# Mutating a nanobody against a PqqD family protein

The target, a PqqD family protein from Oscillospiraceae: MKLNPDFLTHTMDGAALVVPTSDAPFHGLVQGNKTVGVILECLEHDTTEQEIVDTLCERYEGDRAEMAQDVADVIAKLRGIGAIDD

The starting nanobody, numbered sequentially along its chain: QVQLVESGGGLVQAGGSLRLSCAASGATSSLVEVTWFRQAPGKEREFVAAVVLRVGITTYLPSVKGRFTISRDNAKNTVYLQMSSLKPEDTAVYYCGGNENVSIVGYGDQDYWGQGTQVTVSS

Predicted complex (target, then binder):
């Protein structure tokens, strides 16, 4: 899975933005925190949920099961707005 | 089940601000996402903003970007919609909806609905 190229991402100052292009199926703004930003970086290329969780575990302290749930919730939201290409 | 109750609506002048609250009670651990909608007289209900409760990811209708902020207080089981720079066209009944799964874009049906709170913006 990877980010749909009809959406652009920006990260700054502990925030993440997902901005649709005119071709995107959803035209609203998506905002998230620093963790969401790391997930979006992983989605710039084909990846898996497992690889994304591994990346978060390398960068942050915390419970792997909680990080996996956070990744799952973010992926589900991005799929819901049409921002994920499989 | 889950009950949702909106509050904080009222009459405000253009350029003013209001904060709406959506208080959840009951089996609130089942909620995954809370979404604000609004419905003006004679119009269809429209999506305004949503928050995924666990991770805090938010989405906004383009016309409210930069003016409205959705936030959550998970300890109080409450979601807020802070509205600023209000315009007469923001006049509507505002509803909160709750889902046990993350919603699909354009999906208006919610597992739970509040009763609505009126917001009126005068010129």
């Amino acid at each position: 899975m990877k980010l749909n190229p009809d959406f652009l991402t920006h990260t700054m100052d502990g925030a993440a933005l997902v901005v649709p292009t005119s071709d995107a199926p959803f035209h609203g703004l998506v905002q998230g925190n620093k963790t969401v930003g790391v997930i979006l970086e992983c989605l710039e290329h084909d990846t898996t949920e497992q690889e994304i969780v591994d990346t978060l575990c390398e960068r942050y302290e915390g419970d792997r099961a909680e990080m996996a749930q956070d990744v799952a919730d973010v992926i589900a939201k991005l799929r819901g707005i049409g921002a994920i290409d499989d | 089940q889950v009950q949702l109750v909106e509050s904080g609506g009222g009459l405000v002048q253009a350029g003013g601000s209001l904060r709406l609250s959506c208080a959840a009670s009951g089996a609130t651990s089942s909620l995954v996402e809370v979404t604000w909608f609004r419905q003006a007289p004679g119009k269809e209900r429209e999506f305004v903003a949503a928050v995924v409760l666990r991770v805090g990811i938010t989405t906004y209708l383009p016309s409210v970007k930069g003016r409205f902020t959705i936030s959550r207080d998970n300890a109080k089981n409450t979601v807020y919609l802070q509205m600023s720079s209000l315009k007469p066209e923001d006049t509507a009944v505002y509803y909160c909806g709750g889902n046990e799964n993350v919603s699909i874009v354009g999906y208006g049906d919610q597992d739970y609905w509040g009763q609505g709170t009126q917001v009126t913006v005068s010129s």

All structures and binding effects here are computed predictions, not measurements.

## Round 1

V55I, I57M and V102I enlarge or reshape three hydrophobic side chains of the nanobody. In CDR2, V55 lies against target D70, D73 and V74, and I57 against V30 and K77; in CDR3, V102 meets target A76 and K77. The triple mutant is predicted to bind more tightly and becomes the reference. M57 adds target V74 and L78, I55 trades D73 for V36, and I102 keeps the same partners. Fuller hydrophobic packing probably helps, though the three contributions cannot be separated.

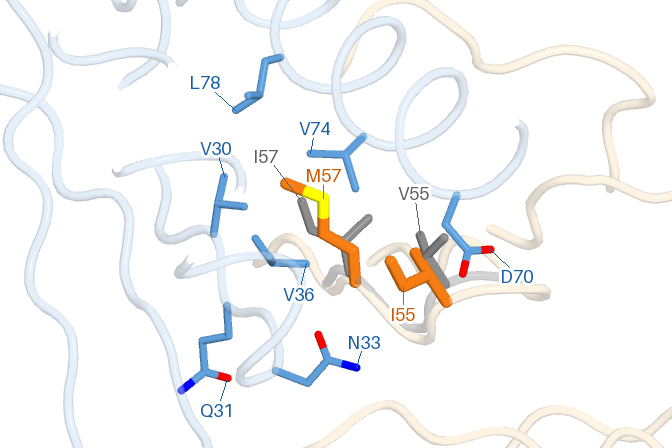
I57M and V55I near target V30, V36, V74 and L78, with old side chains gray, new ones orange and target residues blue. Only one of the repeated predictions is pictured each time, with dashes for its possible hydrogen bonds; only those that persist from model to model count as bonds in the text.

## Round 2

R54G removes an arginine that forms a salt bridge with target D70, hydrogen-bonds to the E66 backbone and leans on Q69. The mutant is predicted to bind much more weakly, so R54 stays. No reliable pose emerges. The arginine likely anchors CDR2 to this acidic stretch of helix, and glycine also makes the loop more flexible.

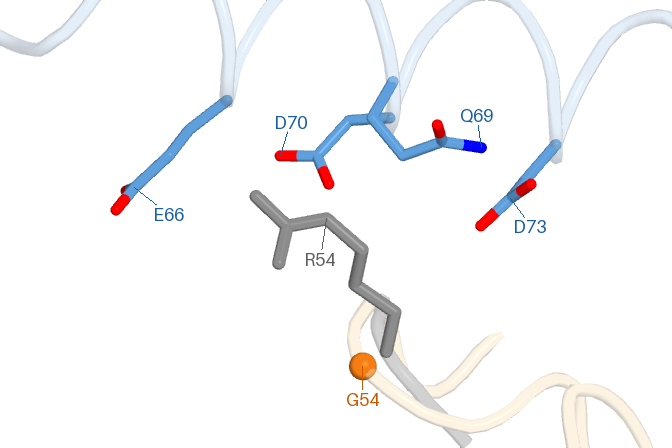
R54G with target E66, Q69, D70 and D73.

## Round 3

E33G, T58S and I102T come together. E33, in CDR1, pairs with target K77, T58 makes a backbone hydrogen bond with Q31, and I102 rests on A76 and K77. The result is a far poorer predicted binder and is dropped. Its placement on the target is uncertain. Losing the salt bridge is a plausible cause, but the other two mutations may share the blame.

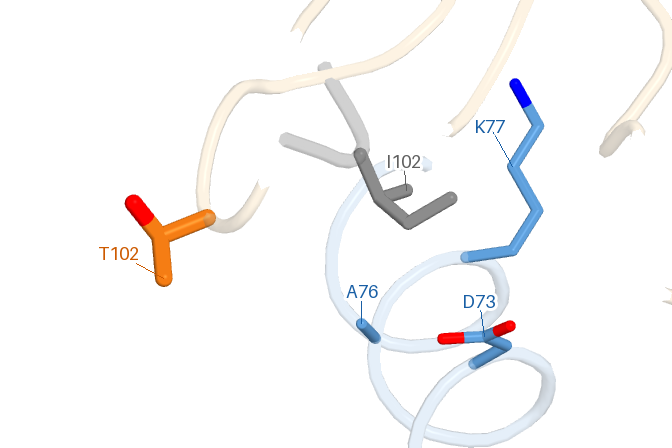
I102T with target D73, A76 and K77.

## Round 4

V105L lengthens a CDR3 residue that only grazes target G80 in the reference. This is predicted to boost binding, and the leucine is kept. L105 reaches target F26 and I81, while I55 regains D73. The extra reach seems to suit this hydrophobic patch.

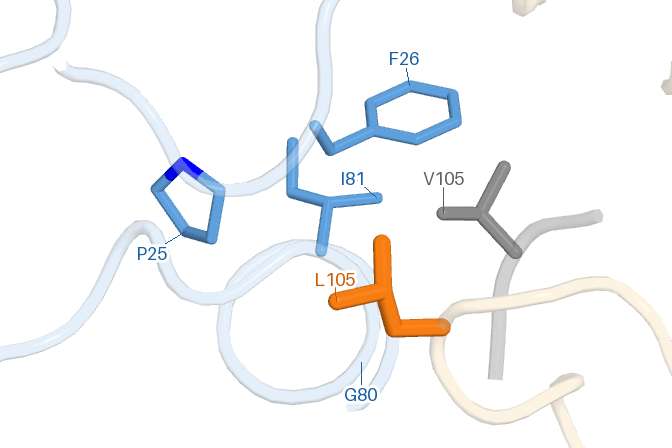
V105L with target P25, F26, G80 and I81.

## Round 5

A50T and L105S introduce hydroxyl groups. A50 just brushes target K77, whereas L105 sits on F26 and I81. Together they are predicted to diminish binding, and the reference stands. T50 still hardly meets K77, and S105 has no lasting contact. The lost hydrophobic packing probably outweighs small gains by M57 at target V36 and T58 at Q31.

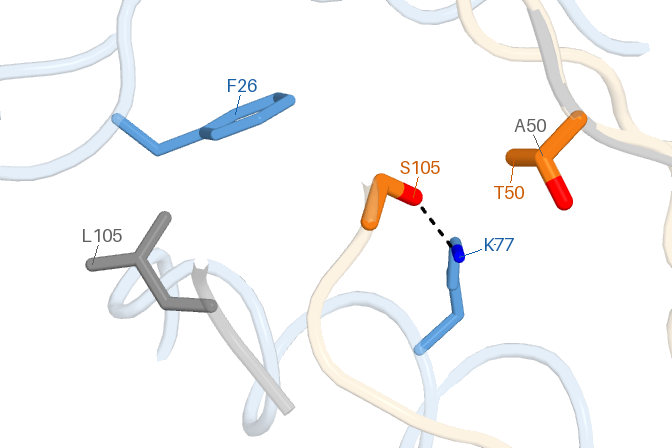
L105S and A50T with target F26 and K77.

## Round 6

M57F and L105I change shape while staying hydrophobic. M57 lies among target V30, V74, K77 and L78, and L105 covers F26 and I81. This variant is predicted to bind far more weakly and is set aside. It has no trustworthy pose to inspect. A rigid ring, a branch near the backbone, or both may fit badly.

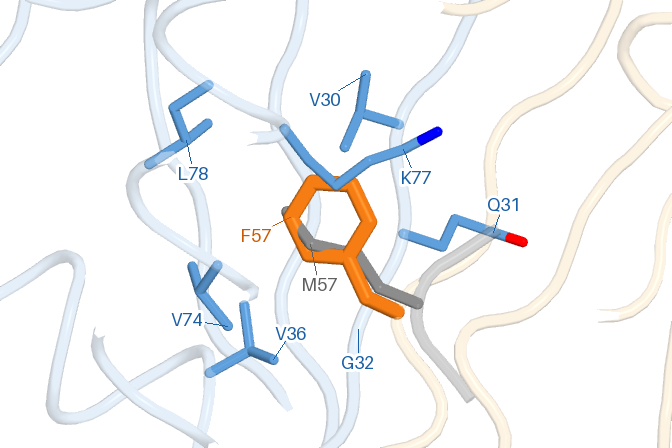
M57F with target V30, V36, V74, K77 and L78.

## Round 7

S103R puts a long, positive side chain where serine makes only glancing contact with target G80. The mutant is a poorer predicted binder, so serine remains. R103 likewise skims G80, and T59 loses its contact with target V30. The arginine finds no partner, but the contacts offer little further explanation.

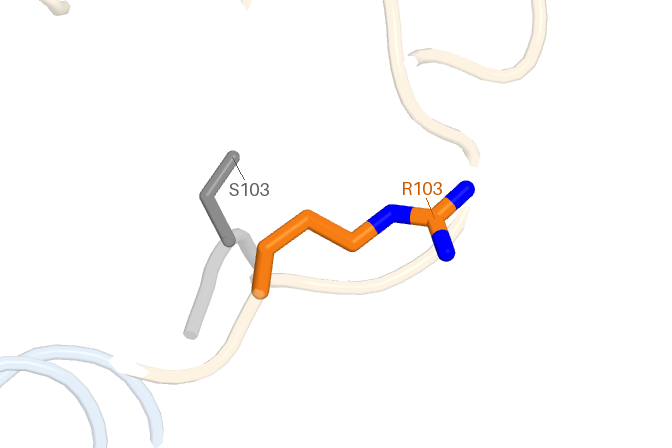
S103R, with no target residue close enough to be drawn.

## Round 8

I55R and M57L replace neighbors in CDR2: I55 touches target D70, D73 and V74, and M57 touches V30, V74, K77 and L78. The pair is predicted to diminish binding sharply and is discarded. The complex cannot be modelled with confidence. Despite the nearby aspartates, position 55 may need compact hydrophobic packing, and leucine may lack methionine's reach.

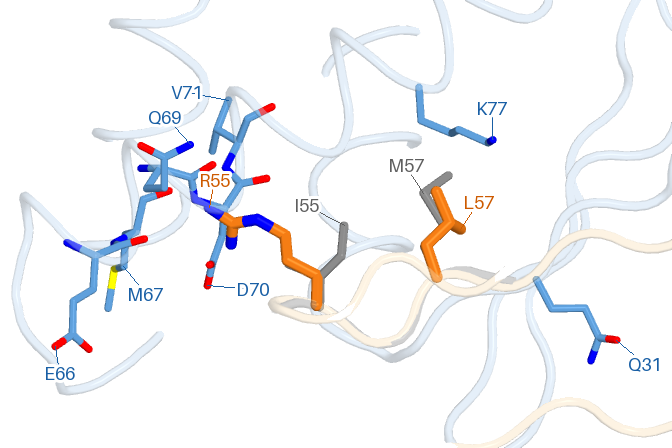
M57L and I55R with target Q31, E66, D70, V71 and K77.

## Round 9

R54G returns, now with G56P and L105N. R54 bridges to target D70 and D73 and contacts E66 and Q69, G56 brushes Q31, and L105 lies on F26 and I81. Predicted binding is much weaker, leaving the reference unchanged. Again there is no dependable pose. R54G did comparable damage alone, so we learn little about the other two.

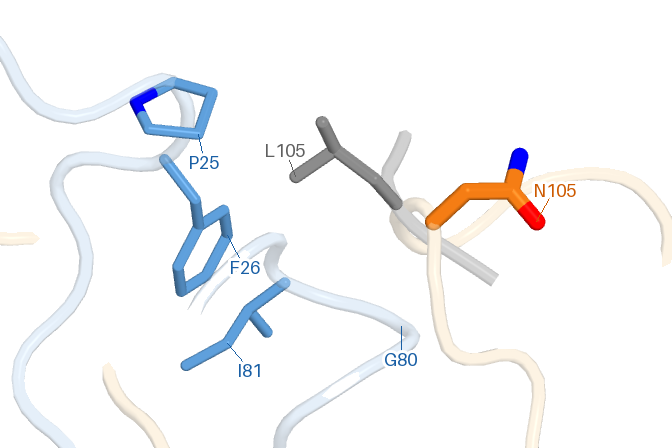
L105N with target P25, F26, G80 and I81.

## Round 10

E100R and I104N alter CDR3, where E100 has no persistent target contact and I104 only skirts G80. The double mutant is a better predicted binder and takes over as the reference. Neither new residue gains a partner. Instead, R54 hydrogen-bonds to the target Q69 backbone and packs against D70, and M57 reaches V36. The effect may be indirect, through loop shape or a more positive charge facing an acidic target.

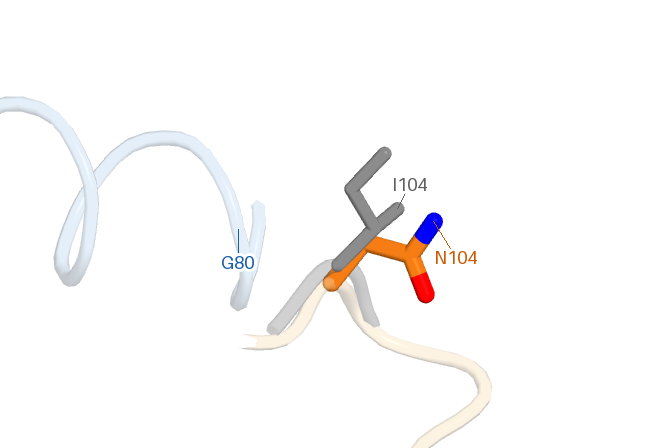
I104N with target G80.

## Round 11

T59E places a carboxylate where threonine sits against target F26 and V30. The mutation is predicted to diminish binding greatly, and T59 is retained. E59 does form a salt bridge with target K77, but it leaves F26, and R54 loses its Q69 hydrogen bond, D70 packing and D73 salt bridge. The larger, charged side chain probably unsettles more of the interface than its new bridge repays.

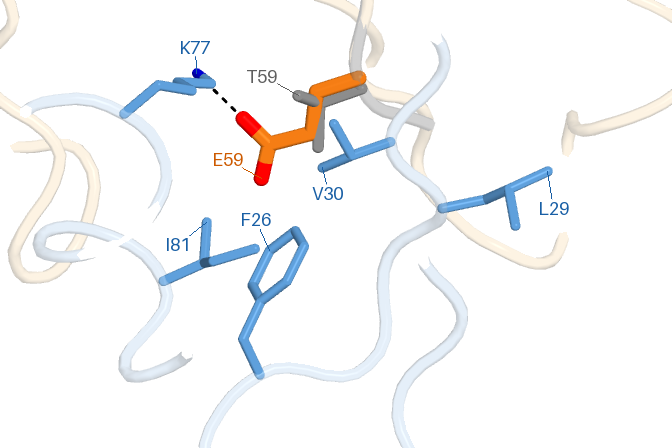
T59E with target F26, L29, V30, K77 and I81.

## Round 12

T58P changes a residue whose backbone hydrogen-bonds to target Q31, in a strand. With proline, the nanobody is predicted to bind more tightly, making this the new reference. The hydrogen bond survives, presumably through the carbonyl, since proline has no amide hydrogen, and the ring now packs against Q31. Framework F47 gains target F26, while P62 leaves G28. Proline may hold the backbone in a shape suited to the strand pairing.

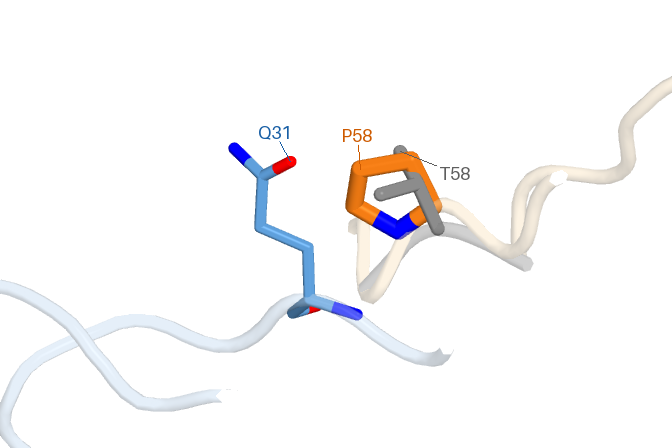
T58P with target Q31.

## Round 13

A50S and Y107P are next: A50 has only a light touch on target K77, and Y107, in CDR3, rests against F26. The combination is predicted to boost binding and is carried forward. S50 hydrogen-bonds to K77, which T50 did not in round 5, and framework Y60 and K65 gain packing on target Q31. P107 makes no stable contact. The new hydrogen bond is an attractive explanation, but the proline could also help by shaping the loop.

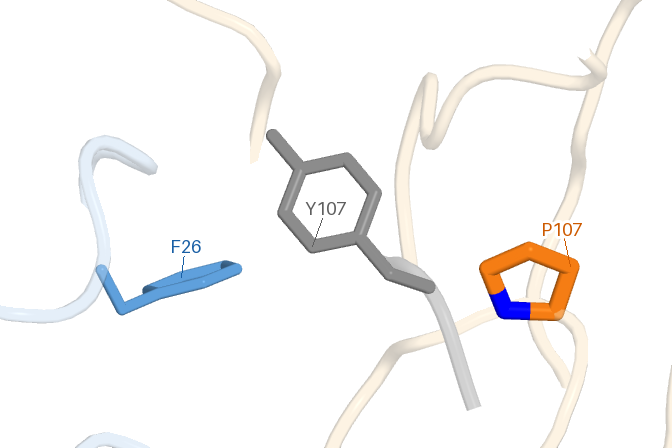
Y107P with target F26.

## Round 14

M57F is now tried alone, with M57 nestled against target V36, V74 and K77. The mutant is predicted to bind more weakly, so methionine stays. F57 keeps those partners and adds target V30, Q31 and G32, but I55 loses D73 and V74, and T59 loses F26. The ring apparently makes its contacts at its neighbors' expense.

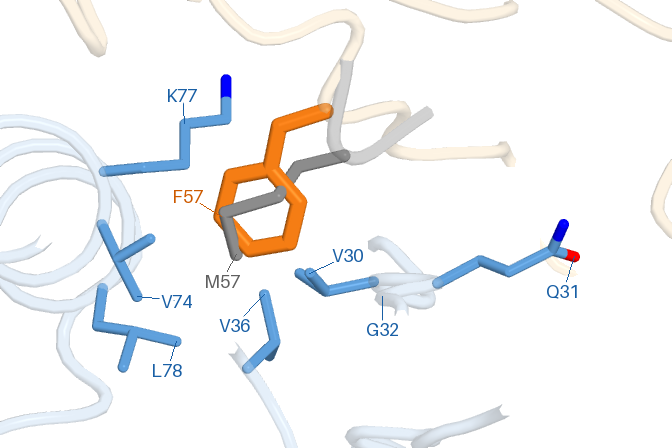
M57F with target V30, Q31, G32, V36, V74 and K77.

## Round 15

I55T, M57Y and I102H bring in more polar side chains. I55 contacts target D73 and V74, M57 contacts V36, V74 and K77, and I102 contacts D73, A76 and K77. This is a much poorer predicted binder and goes no further. No convincing pose is found. Lost hydrophobic packing and crowding by the rings are both possible causes.

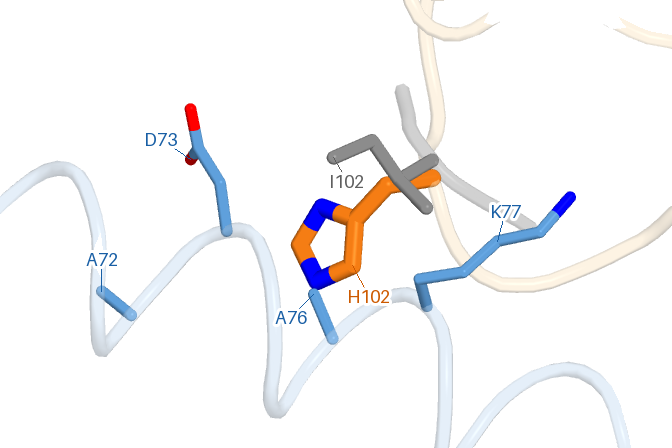
I102H with target A72, D73, A76 and K77.

## Round 16

E33D, R54S and M57I shorten three side chains. E33 pairs with target K77, R54 engages Q69, D70 and D73, and M57 meets V36, V74 and K77. The set is predicted to diminish binding severely and is not adopted. The nanobody shifts to a different pose, with D33 grazing target Q31, S54 grazing G14 and A15, and I57 making no consistent contact. Losing the salt bridges of both E33 and R54 probably helps dislodge it.

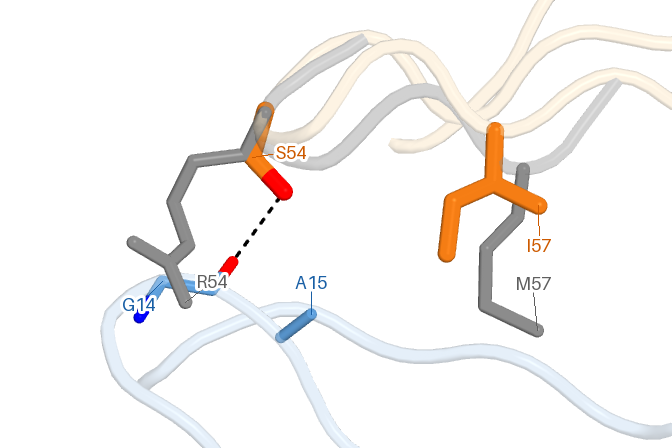
R54S and M57I with target G14 and A15.

## Round 17

T59N replaces a threonine that now packs against target F26, G28 and V30 and hydrogen-bonds to K77. The mutant is predicted to bind far more weakly, and the reference is kept. Its pose is unreliable. Taken with T59E, this suggests that the site needs threonine's compact pairing of a methyl and a hydroxyl.

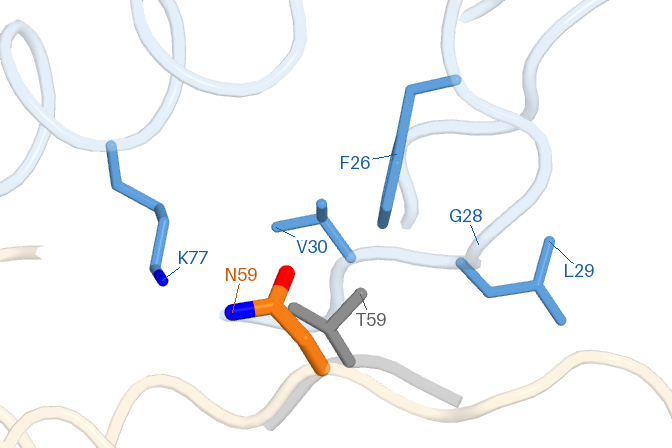
T59N with target F26, G28, L29, V30 and K77.

## The best design and what the target wants

The round 13 design is the best overall: QVQLVESGGGLVQAGGSLRLSCAASGATSSLVEVTWFRQAPGKEREFVASVVLRIGMPTYLPSVKGRFTISRDNAKNTVYLQMSSLKPEDTAVYYCGGNRNISNLGPGDQDYWGQGTQVTVSS

It carries A50S, V55I, I57M, T58P, E100R, V102I, I104N, V105L and Y107P. It is predicted to bind far more tightly than the start, with a confidently modelled interface.

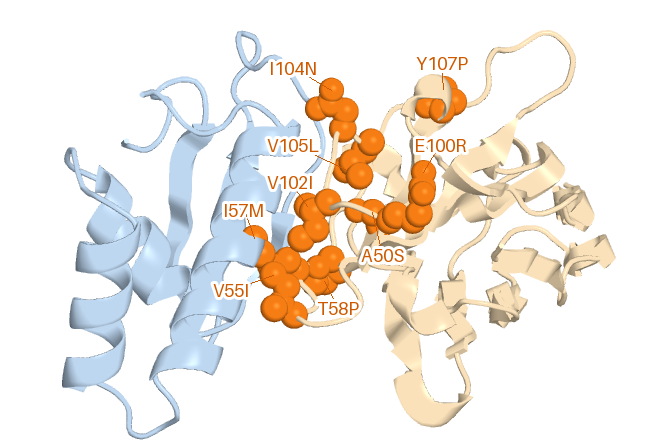
The whole final complex, with the target pale blue, the nanobody pale orange and side chains that differ from the start as orange spheres.

The predictions favor a binder that engages the target's helical face through both charge and packing. R54 supplies a long, positive side chain for target D70 and D73. Target K77 is met by the carboxylate of E33 and the hydroxyls of S50 and T59, though only T59 of these was tested alone. Aliphatic residues fill in around them: I55 and a flexible M57 over target V74, I102 over A76, and L105 on F26.

Along the target's strand and adjoining loop, the predictions favor keeping the backbone hydrogen bonds from P58 to Q31 and from Y60 to L29, supported by framework F47, P62 and K65. They disfavor removing R54, putting glutamate or asparagine at 59, an aromatic ring at 57, or arginine at 103. Polar replacements at 55, 102 and 105 also look unpromising, although they appeared only in combinations. An added contact or salt bridge is a poor trade when it disturbs those already in place.